Fitting a nanobody to an ArsR family regulator

A surface that mixes charged side chains with exposed aliphatic and aromatic ones poses a chemical problem: a binder must cover the nonpolar groups without stripping water from charges that then find no partner. The site here is such a surface, on an ArsR family transcriptional regulator from the TACK group, and the binder is a nanobody. All structures and outcomes below are computed, not measured.

Target sequence: MNSELRERVLRELSKDEVLHVREILNRLNVPISALRQVLNEMVEEGLLERFSHGGYTFYRITAEGRSHLAGGASQGASSEAPDDEPSS

Starting nanobody: QVQLVESGGGLVQPRGSLRLSCAASGFTVSIYLMSWYRQAPGKEREMVSTITSRSGSTNYSDSVKGRFTISRDNAKNTVYLHMNSLKPEDTAVYYCNALSRKEDPWGQGTQVTVSS

Predicted starting complex, target first:
Amino acid sequence: MNSELRERVLRELSKDEVLHVREILNRLNVPISALRQVLNEMVEEGLLERFSHGGYTFYRITAEGRSHLAGGASQGASSEAPDDEPSS
Amino acid sequence: QVQLVESGGGLVQPRGSLRLSCAASGFTVSIYLMSWYRQAPGKEREMVSTITSRSGSTNYSDSVKGRFTISRDNAKNTVYLHMNSLKPEDTAVYYCNALSRKEDPWGQGTQVTVSS
């Protein structure tokens, strides 16, 4: 359950690199308490960055976060997505 | 070098409309989260609206929701803020900004004055 939510967060932030927490909520349609817990954990783990801009809080995926989404089937520097786990 | 130039401000009567422009050079607006902020005299700068990089999803502060619309013209490398039903409390200097990997400096902005 939390692993599914973490993957969904990574996918959305891979599409639009930086998002406000309200946009993440709207896309995932999950309880705010569950989202807040997962976002905090992912920041502590280095998968996301939390930062302020103009007094508002935003999240951005890190290189480590993108690596977790890719799953470990990297083919090379210039190759497309992994062969055995296609992403949508 | 990144440059953002705000324009389109002016004096307008209550319930009037105005379109602000944010012309970008040195980067492509569609690859960053673009935002409009405003600062009224004696108040802190506040976020007004954002448009996300790829999906183009938009968000608005409660004070402007339903009255303002952010849009993006990739061919002109420009972001707009369409302001309708203007009120005296919308009087402020309006700034646009690109949320990049690091904080960019604020420009001079464009003054919007709604007569009371």

Residues are numbered sequentially along each chain, not by an antibody scheme. Each variant is made from the working design, meaning the best design so far.

1. For the binder carrying L33F and T52R, predicted association is disfavored relative to the starting design. The replacements put a ring in CDR1 and a positive charge in CDR2. Neither design settles into a reliable pose, so contacts cannot explain the difference, and the starting design stays.

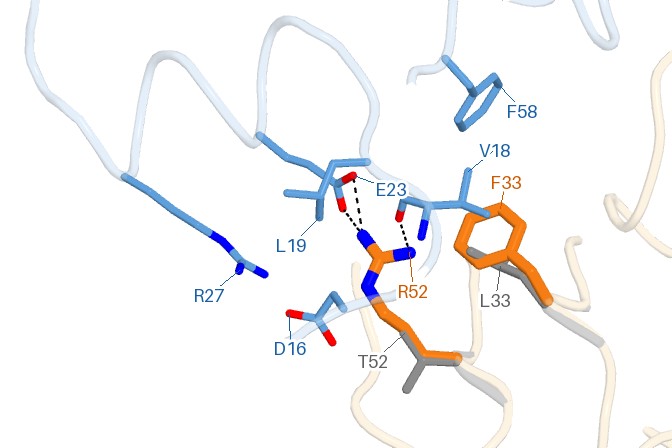
L33F and T52R near target Asp16, Val18, Glu23 and Phe58, with the earlier binder overlaid on the new pose, old side chains gray, new ones orange and target residues blue. In every panel, a dashed line is a polar contact in that particular model; the description keeps to bonds found in a majority of the models.

2. With Y32W, T52Y, N59A and D104N, predicted binding improves. A defined pose emerges, in which Tyr52 of CDR2 rests against target Asp16, Leu19 and Glu23, and Asn104 of CDR3 meets target His53. Binder Ala59 only grazes target Glu23, and Trp32 of CDR1 has no consistent partner. Tyrosine's ring and hydroxyl plausibly suit a mixed patch, though no replacement can be credited alone. All four enter the working design.

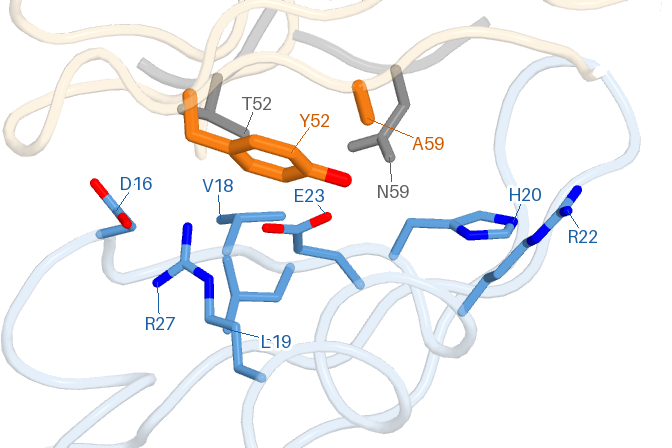
T52Y and N59A with target Asp16, Leu19, His20 and Glu23.

3. The modelled interaction of the S53N and L99S variant loses much strength against the working design. Binder Ser53 had hydrogen-bonded to the backbone of target Asp16, while Leu99 of CDR3 lay against target Phe51, His53 and Phe58. The pose is now uncertain. Serine is probably a poor substitute among those rings, but either replacement could be responsible, and neither is kept.

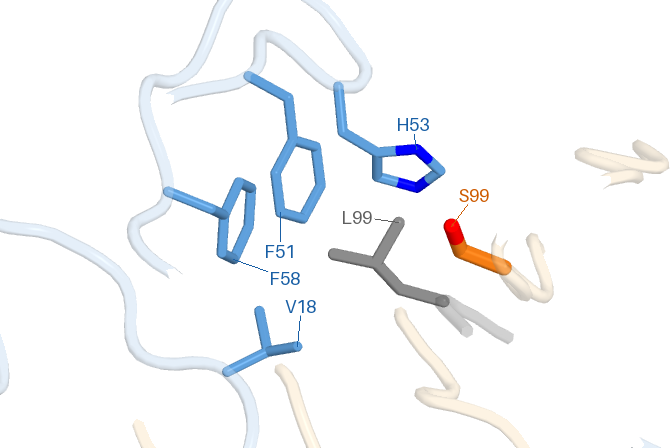
L99S with target Val18, Phe51, His53 and Phe58.

4. Checked in silico, R54K looks like a wash. This CDR2 position keeps its backbone hydrogen bond to target Asp16 but loses its salt bridge to target Glu17. Another, between binder Asp62 and target Arg22, also disappears. These charge pairs seem to add little overall, and Arg54 stays in the binder.

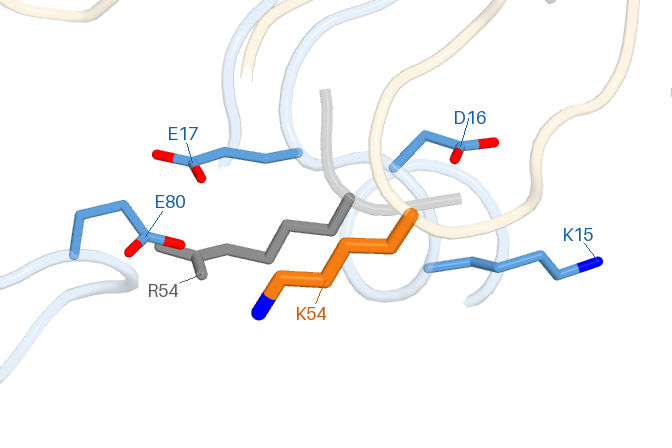
R54K with target Lys15, Asp16 and Glu17.

5. Carrying W32Y, Y52T, E103R and N104D, the modelled complex appears far less stable. Three replacements restore starting residues, removing the binder's Tyr52 ring from target Leu19 and placing an acid where binder Asn104 met target His53. Binder Trp32 and Glu103 had no regular partners. No dependable pose remains to separate the effects, and the variant is dropped.

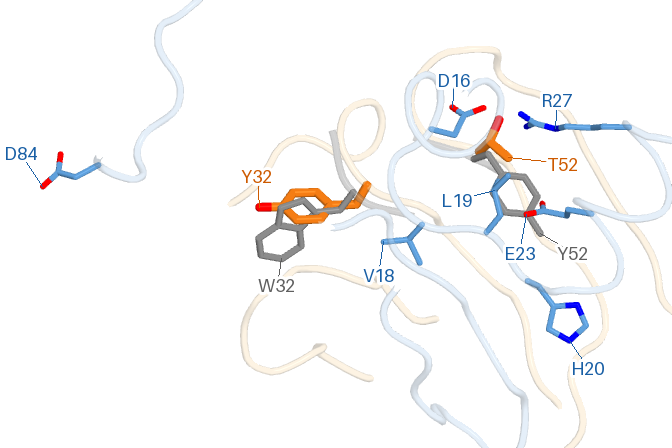
Y52T and W32Y with target Asp16, Val18, Leu19 and Glu23.

6. Computed against the working design, Y52F with R101Y is strongly negative for binding. Binder position 52 loses its hydroxyl. In CDR3, Arg101 had formed a salt bridge with target Glu17, bonded to the backbone of target Ile61 and touched target Arg60 and Asp83, despite nearby positive charges. Either loss of polar groups might explain why the pose becomes unclear. Neither replacement is retained.

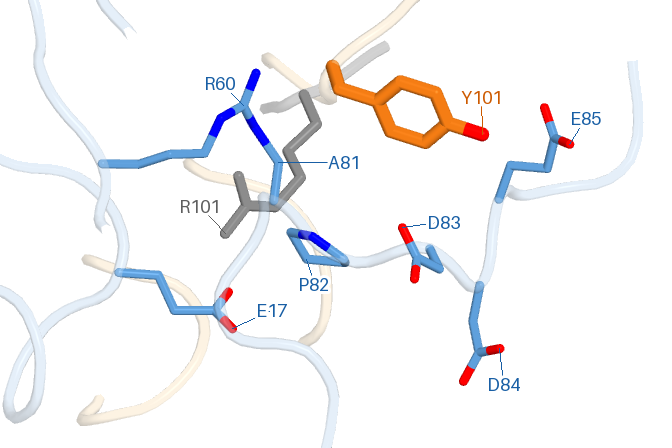
R101Y with target Glu17, Arg60 and Asp83.

7. For the binder carrying S57V and N97H, predicted association is heavily disfavored. Ser57 of CDR2 had only brushed target Glu23 and Arg27, whereas Asn97 of CDR3 hydrogen-bonded to target His53. A rigid imidazole may fit badly there, or valine may suit charged neighbors poorly. The variant cannot be placed reliably and is set aside.

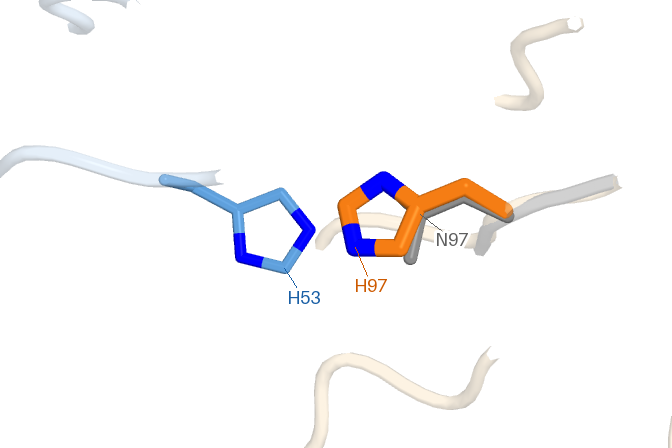
N97H beside target His53, with the variant overlaid on the earlier pose.

8. With Y52E alone, predicted binding worsens sharply. The ring that covered target Asp16, Leu19 and Glu23 gives way to a carboxylate, and the pose is no longer well defined. Lost packing and repulsion from the target's acids are both likely causes. The working design keeps Tyr52.

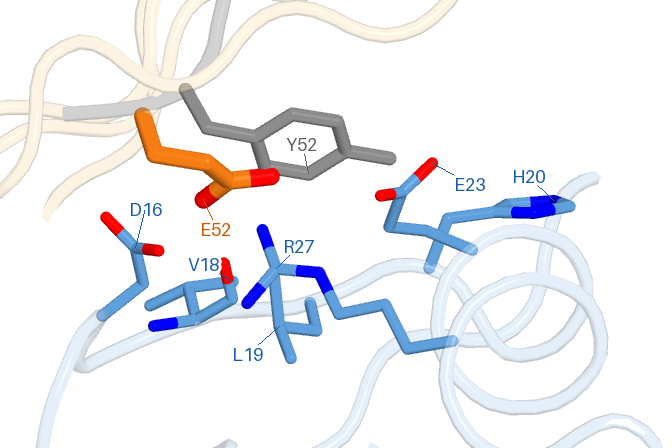
Y52E with target Asp16, Leu19 and Glu23.

9. The modelled interaction of the Y52S and N104T variant loses strength. Serine probably cannot span the patch around target Leu19 as tyrosine does, and threonine changes the side chain that met target His53. Without a trustworthy pose this remains an inference, and both replacements are discarded.

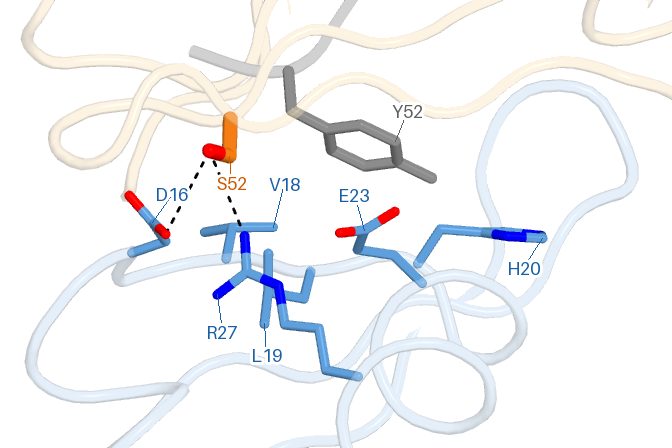
Y52S with target Asp16, Leu19 and Glu23.

10. Checked in silico, S53R with N97K looks like an upgrade. Binder Arg53 gives up serine's bond to target Asp16, and binder Lys97 leans on target His53 without the former hydrogen bond. The pose shifts, bringing binder Trp32 against target Glu17 and Val18, with a hydrogen bond to the former. Binder Leu33 leaves target Val18, and backbone bonds from binder Arg54 and Ser100 lapse. The newly engaged tryptophan may outweigh these losses. Both replacements join the working design.

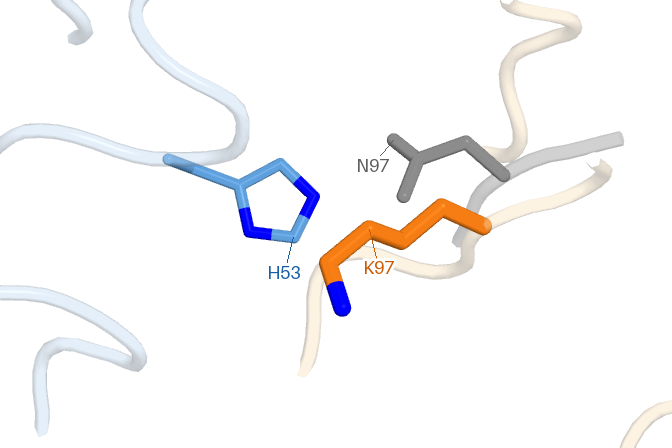
N97K beside target His53.

11. Carrying R101S, the modelled complex appears less stable. Binder Arg101 sat near the like charge of target Arg60, so removing it might seem helpful, but serine finds no lasting partner. Binder Trp32 loses its bond to target Glu17, and binder Lys65 approaches the positive target Arg22. New contacts from binder Tyr37 and Arg54 apparently do not compensate, so the arginine stays.

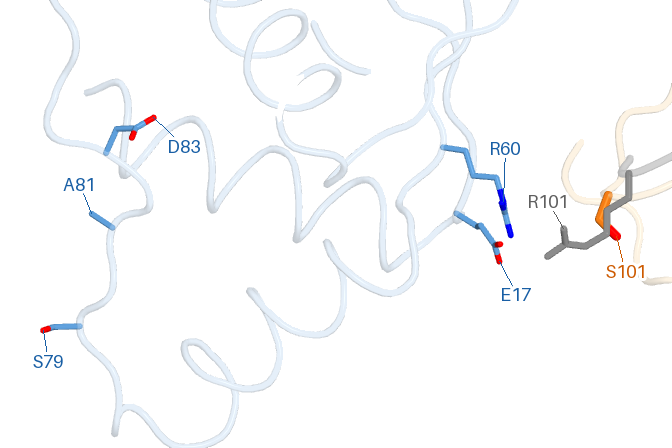
R101S with target Glu17, Arg60 and Asp83.

12. Computed against the working design, A98R is strongly negative for binding. Ala98 of CDR3 made only glancing contact with target His53, and with arginine there is no clear pose. A long, charged side chain may disturb the loop between binder Lys97 and Leu99. Alanine is retained.

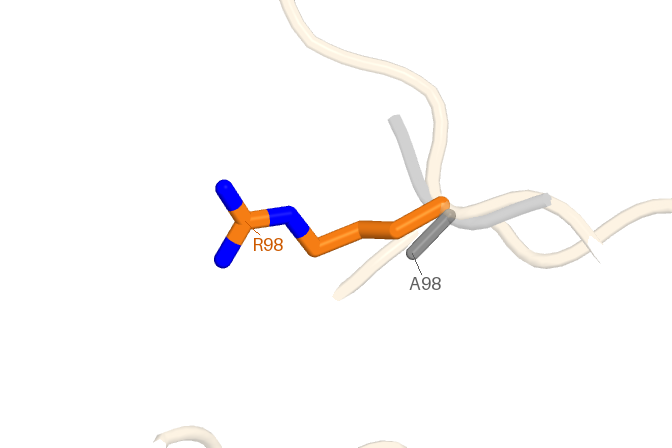
A98R overlaid on the earlier pose, with no target residue near enough to draw.

13. For the binder carrying R101L, predicted association is disfavored. Leucine removes the like-charge pairing with target Arg60 but scarcely reaches that residue, and binder Trp32 again loses its bond to target Glu17. Arginine now outperforms both a small polar and a nonpolar substitute, for reasons the contacts do not settle, and it is kept.

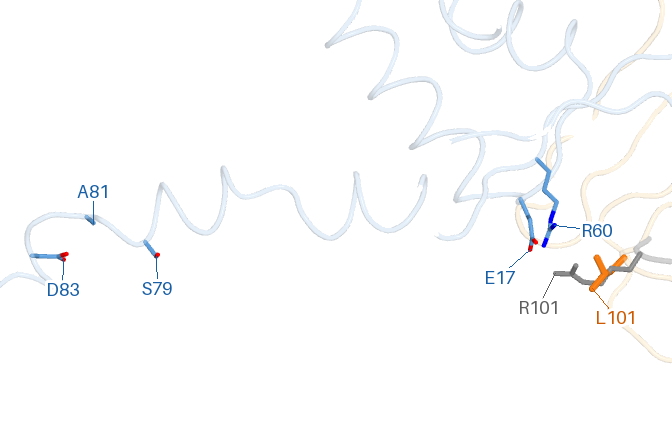
R101L with target Glu17, Arg60 and Asp83.

14. With Y52L, A98L, L99Y and E103K, predicted binding worsens greatly. Besides its packing, binder Tyr52 had bonded to the backbone of target His20, which a leucine side chain cannot do. Binder Leu99 had nestled among target Val18, Phe51, His53 and Phe58, where extra CDR3 bulk may cause crowding, while binder Glu103 had no fixed partner. The pose is unresolved, and nothing carries forward.

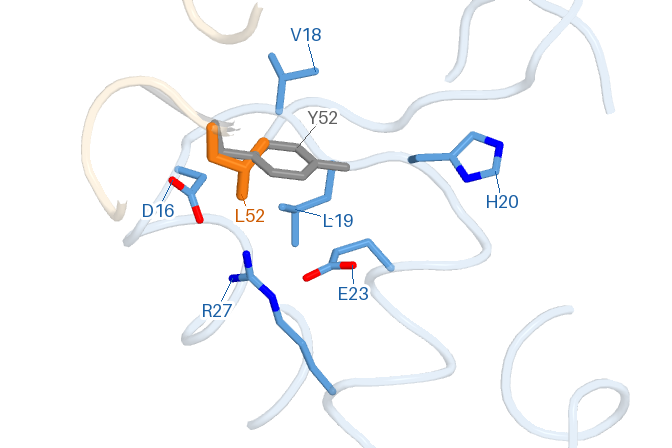
Y52L overlaid on the earlier pose, with target Asp16, Leu19, His20 and Glu23.

15. The modelled interaction of the K97A and R101Y variant loses a great deal of strength. Binder Ala97 hardly reaches target His53, although binder Tyr101 lies against target Arg60. In a shifted pose, binder Arg53 gains a salt bridge to target Glu17 and binder Trp106 meets target His53, but binder Trp32 leaves target Glu17 and Val18. New contacts need not repay those they displace, and the variant is dropped.

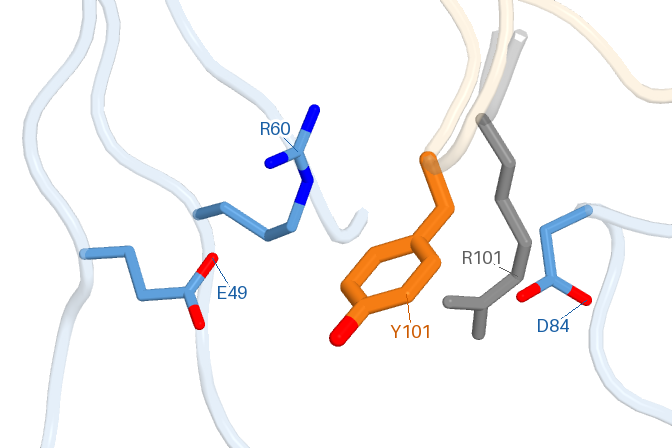
R101Y with target Glu49, Arg60 and Asp84, the earlier binder overlaid on the new pose.

16. Checked in silico, R53F looks like an upgrade. Neither side chain at this CDR2 position touches the target consistently. Binder Arg101 is no longer close to target Arg60, but binder Leu99 loses target Phe51, and binder Trp32 loses its bond to target Glu17, so that bond seems dispensable. The contacts do not clearly explain the gain. Phe53 enters the working design.

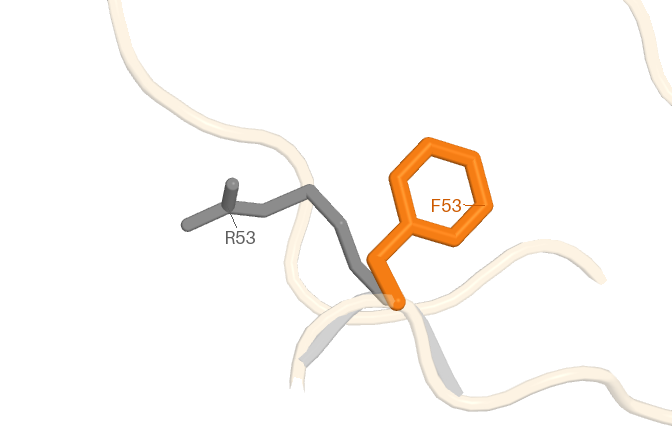
R53F, with no target residue near enough to draw.

17. Carrying R54Q and N104S, the modelled complex appears more stable. Binder Arg54 had paired with target Glu17 and bonded to the backbone of target Ser14, but also lay near target Lys15 and Arg66. Glutamine hydrogen-bonds to both the side chain and backbone of target Glu17, perhaps satisfying it without repelling those positive neighbors. Binder Ser104 only skims target His53, and binder Leu99 leaves target Phe58. Meanwhile, binder Trp32 regains its bond to target Glu17, and binder Met47 and Lys97 reach target His20 and Gly54, respectively. Both replacements are kept and share the credit.

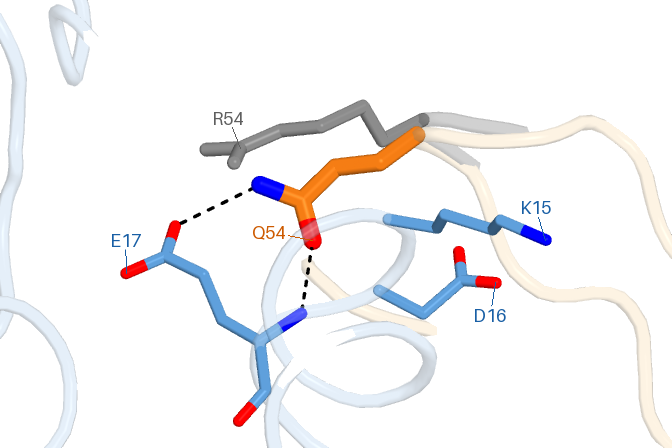
R54Q with target Lys15, Asp16 and Glu17, the earlier binder overlaid on the new pose.

18. Computed against the working design, the combination of S30K, W32L, Y52H and S55I is strongly negative for binding. Binder Ser30 had no stable contact, but the other positions were engaged. Leucine cannot reproduce the tryptophan's bond to target Glu17, histidine offers target Leu19 a smaller ring, and isoleucine lacks the hydroxyl that bonded to target Asp16. No convincing pose remains, and the working design stands.

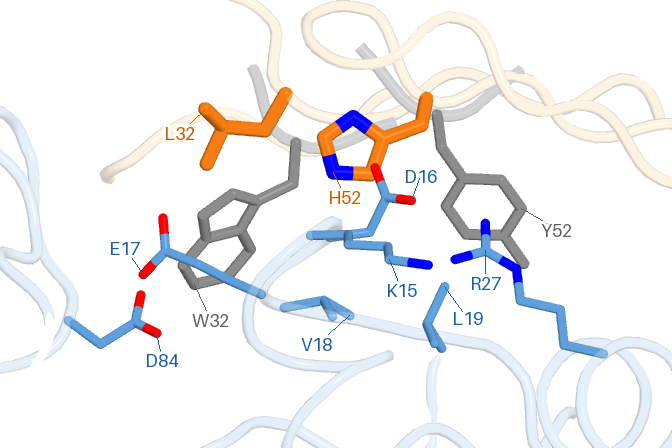
Y52H and W32L overlaid on the earlier pose, with target Asp16, Glu17, Val18 and Leu19.

The best design overall is variant 17, which differs from the start by Y32W, T52Y, S53F, R54Q, N59A, N97K and D104S. It is predicted to bind far better than the start, with a confidently modelled interface.

Final nanobody: QVQLVESGGGLVQPRGSLRLSCAASGFTVSIWLMSWYRQAPGKEREMVSTIYFQSGSTAYSDSVKGRFTISRDNAKNTVYLHMNSLKPEDTAVYYCKALSRKESPWGQGTQVTVSS

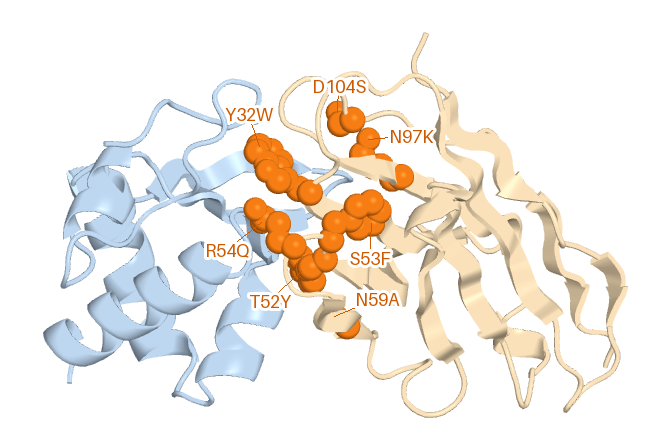
The final complex, with the target pale blue, the binder pale orange and side chains that differ from the start as orange spheres.

The predictions favor a CDR2 that combines an aromatic ring with neutral hydrogen-bonding groups. Binder Tyr52 covers target Asp16, Leu19 and Glu23 and bonds to the backbone of target His20, while binder Gln54, Ser55 and Ser57 bond to target Glu17, Asp16 and Arg27, respectively. In CDR1, Trp32 joins a bond to target Glu17 with packing against target Val18 and Arg60, and Leu33 meets target Phe58.

Around target Phe51, His53 and Gly54, the models favor the aliphatic reach of binder Lys97 and Leu99, with framework Tyr37, Met47 and Trp106 covering target Gly54 and Tyr56 between them. They also prefer phenylalanine at binder position 53 and arginine at 101, though direct contacts explain neither. They disfavor an acid at binder position 52, arginine at 98, and serine or leucine at 101. Every variant that gives up binder Tyr52 or Leu99 is also predicted to bind worse, although most carry other replacements too.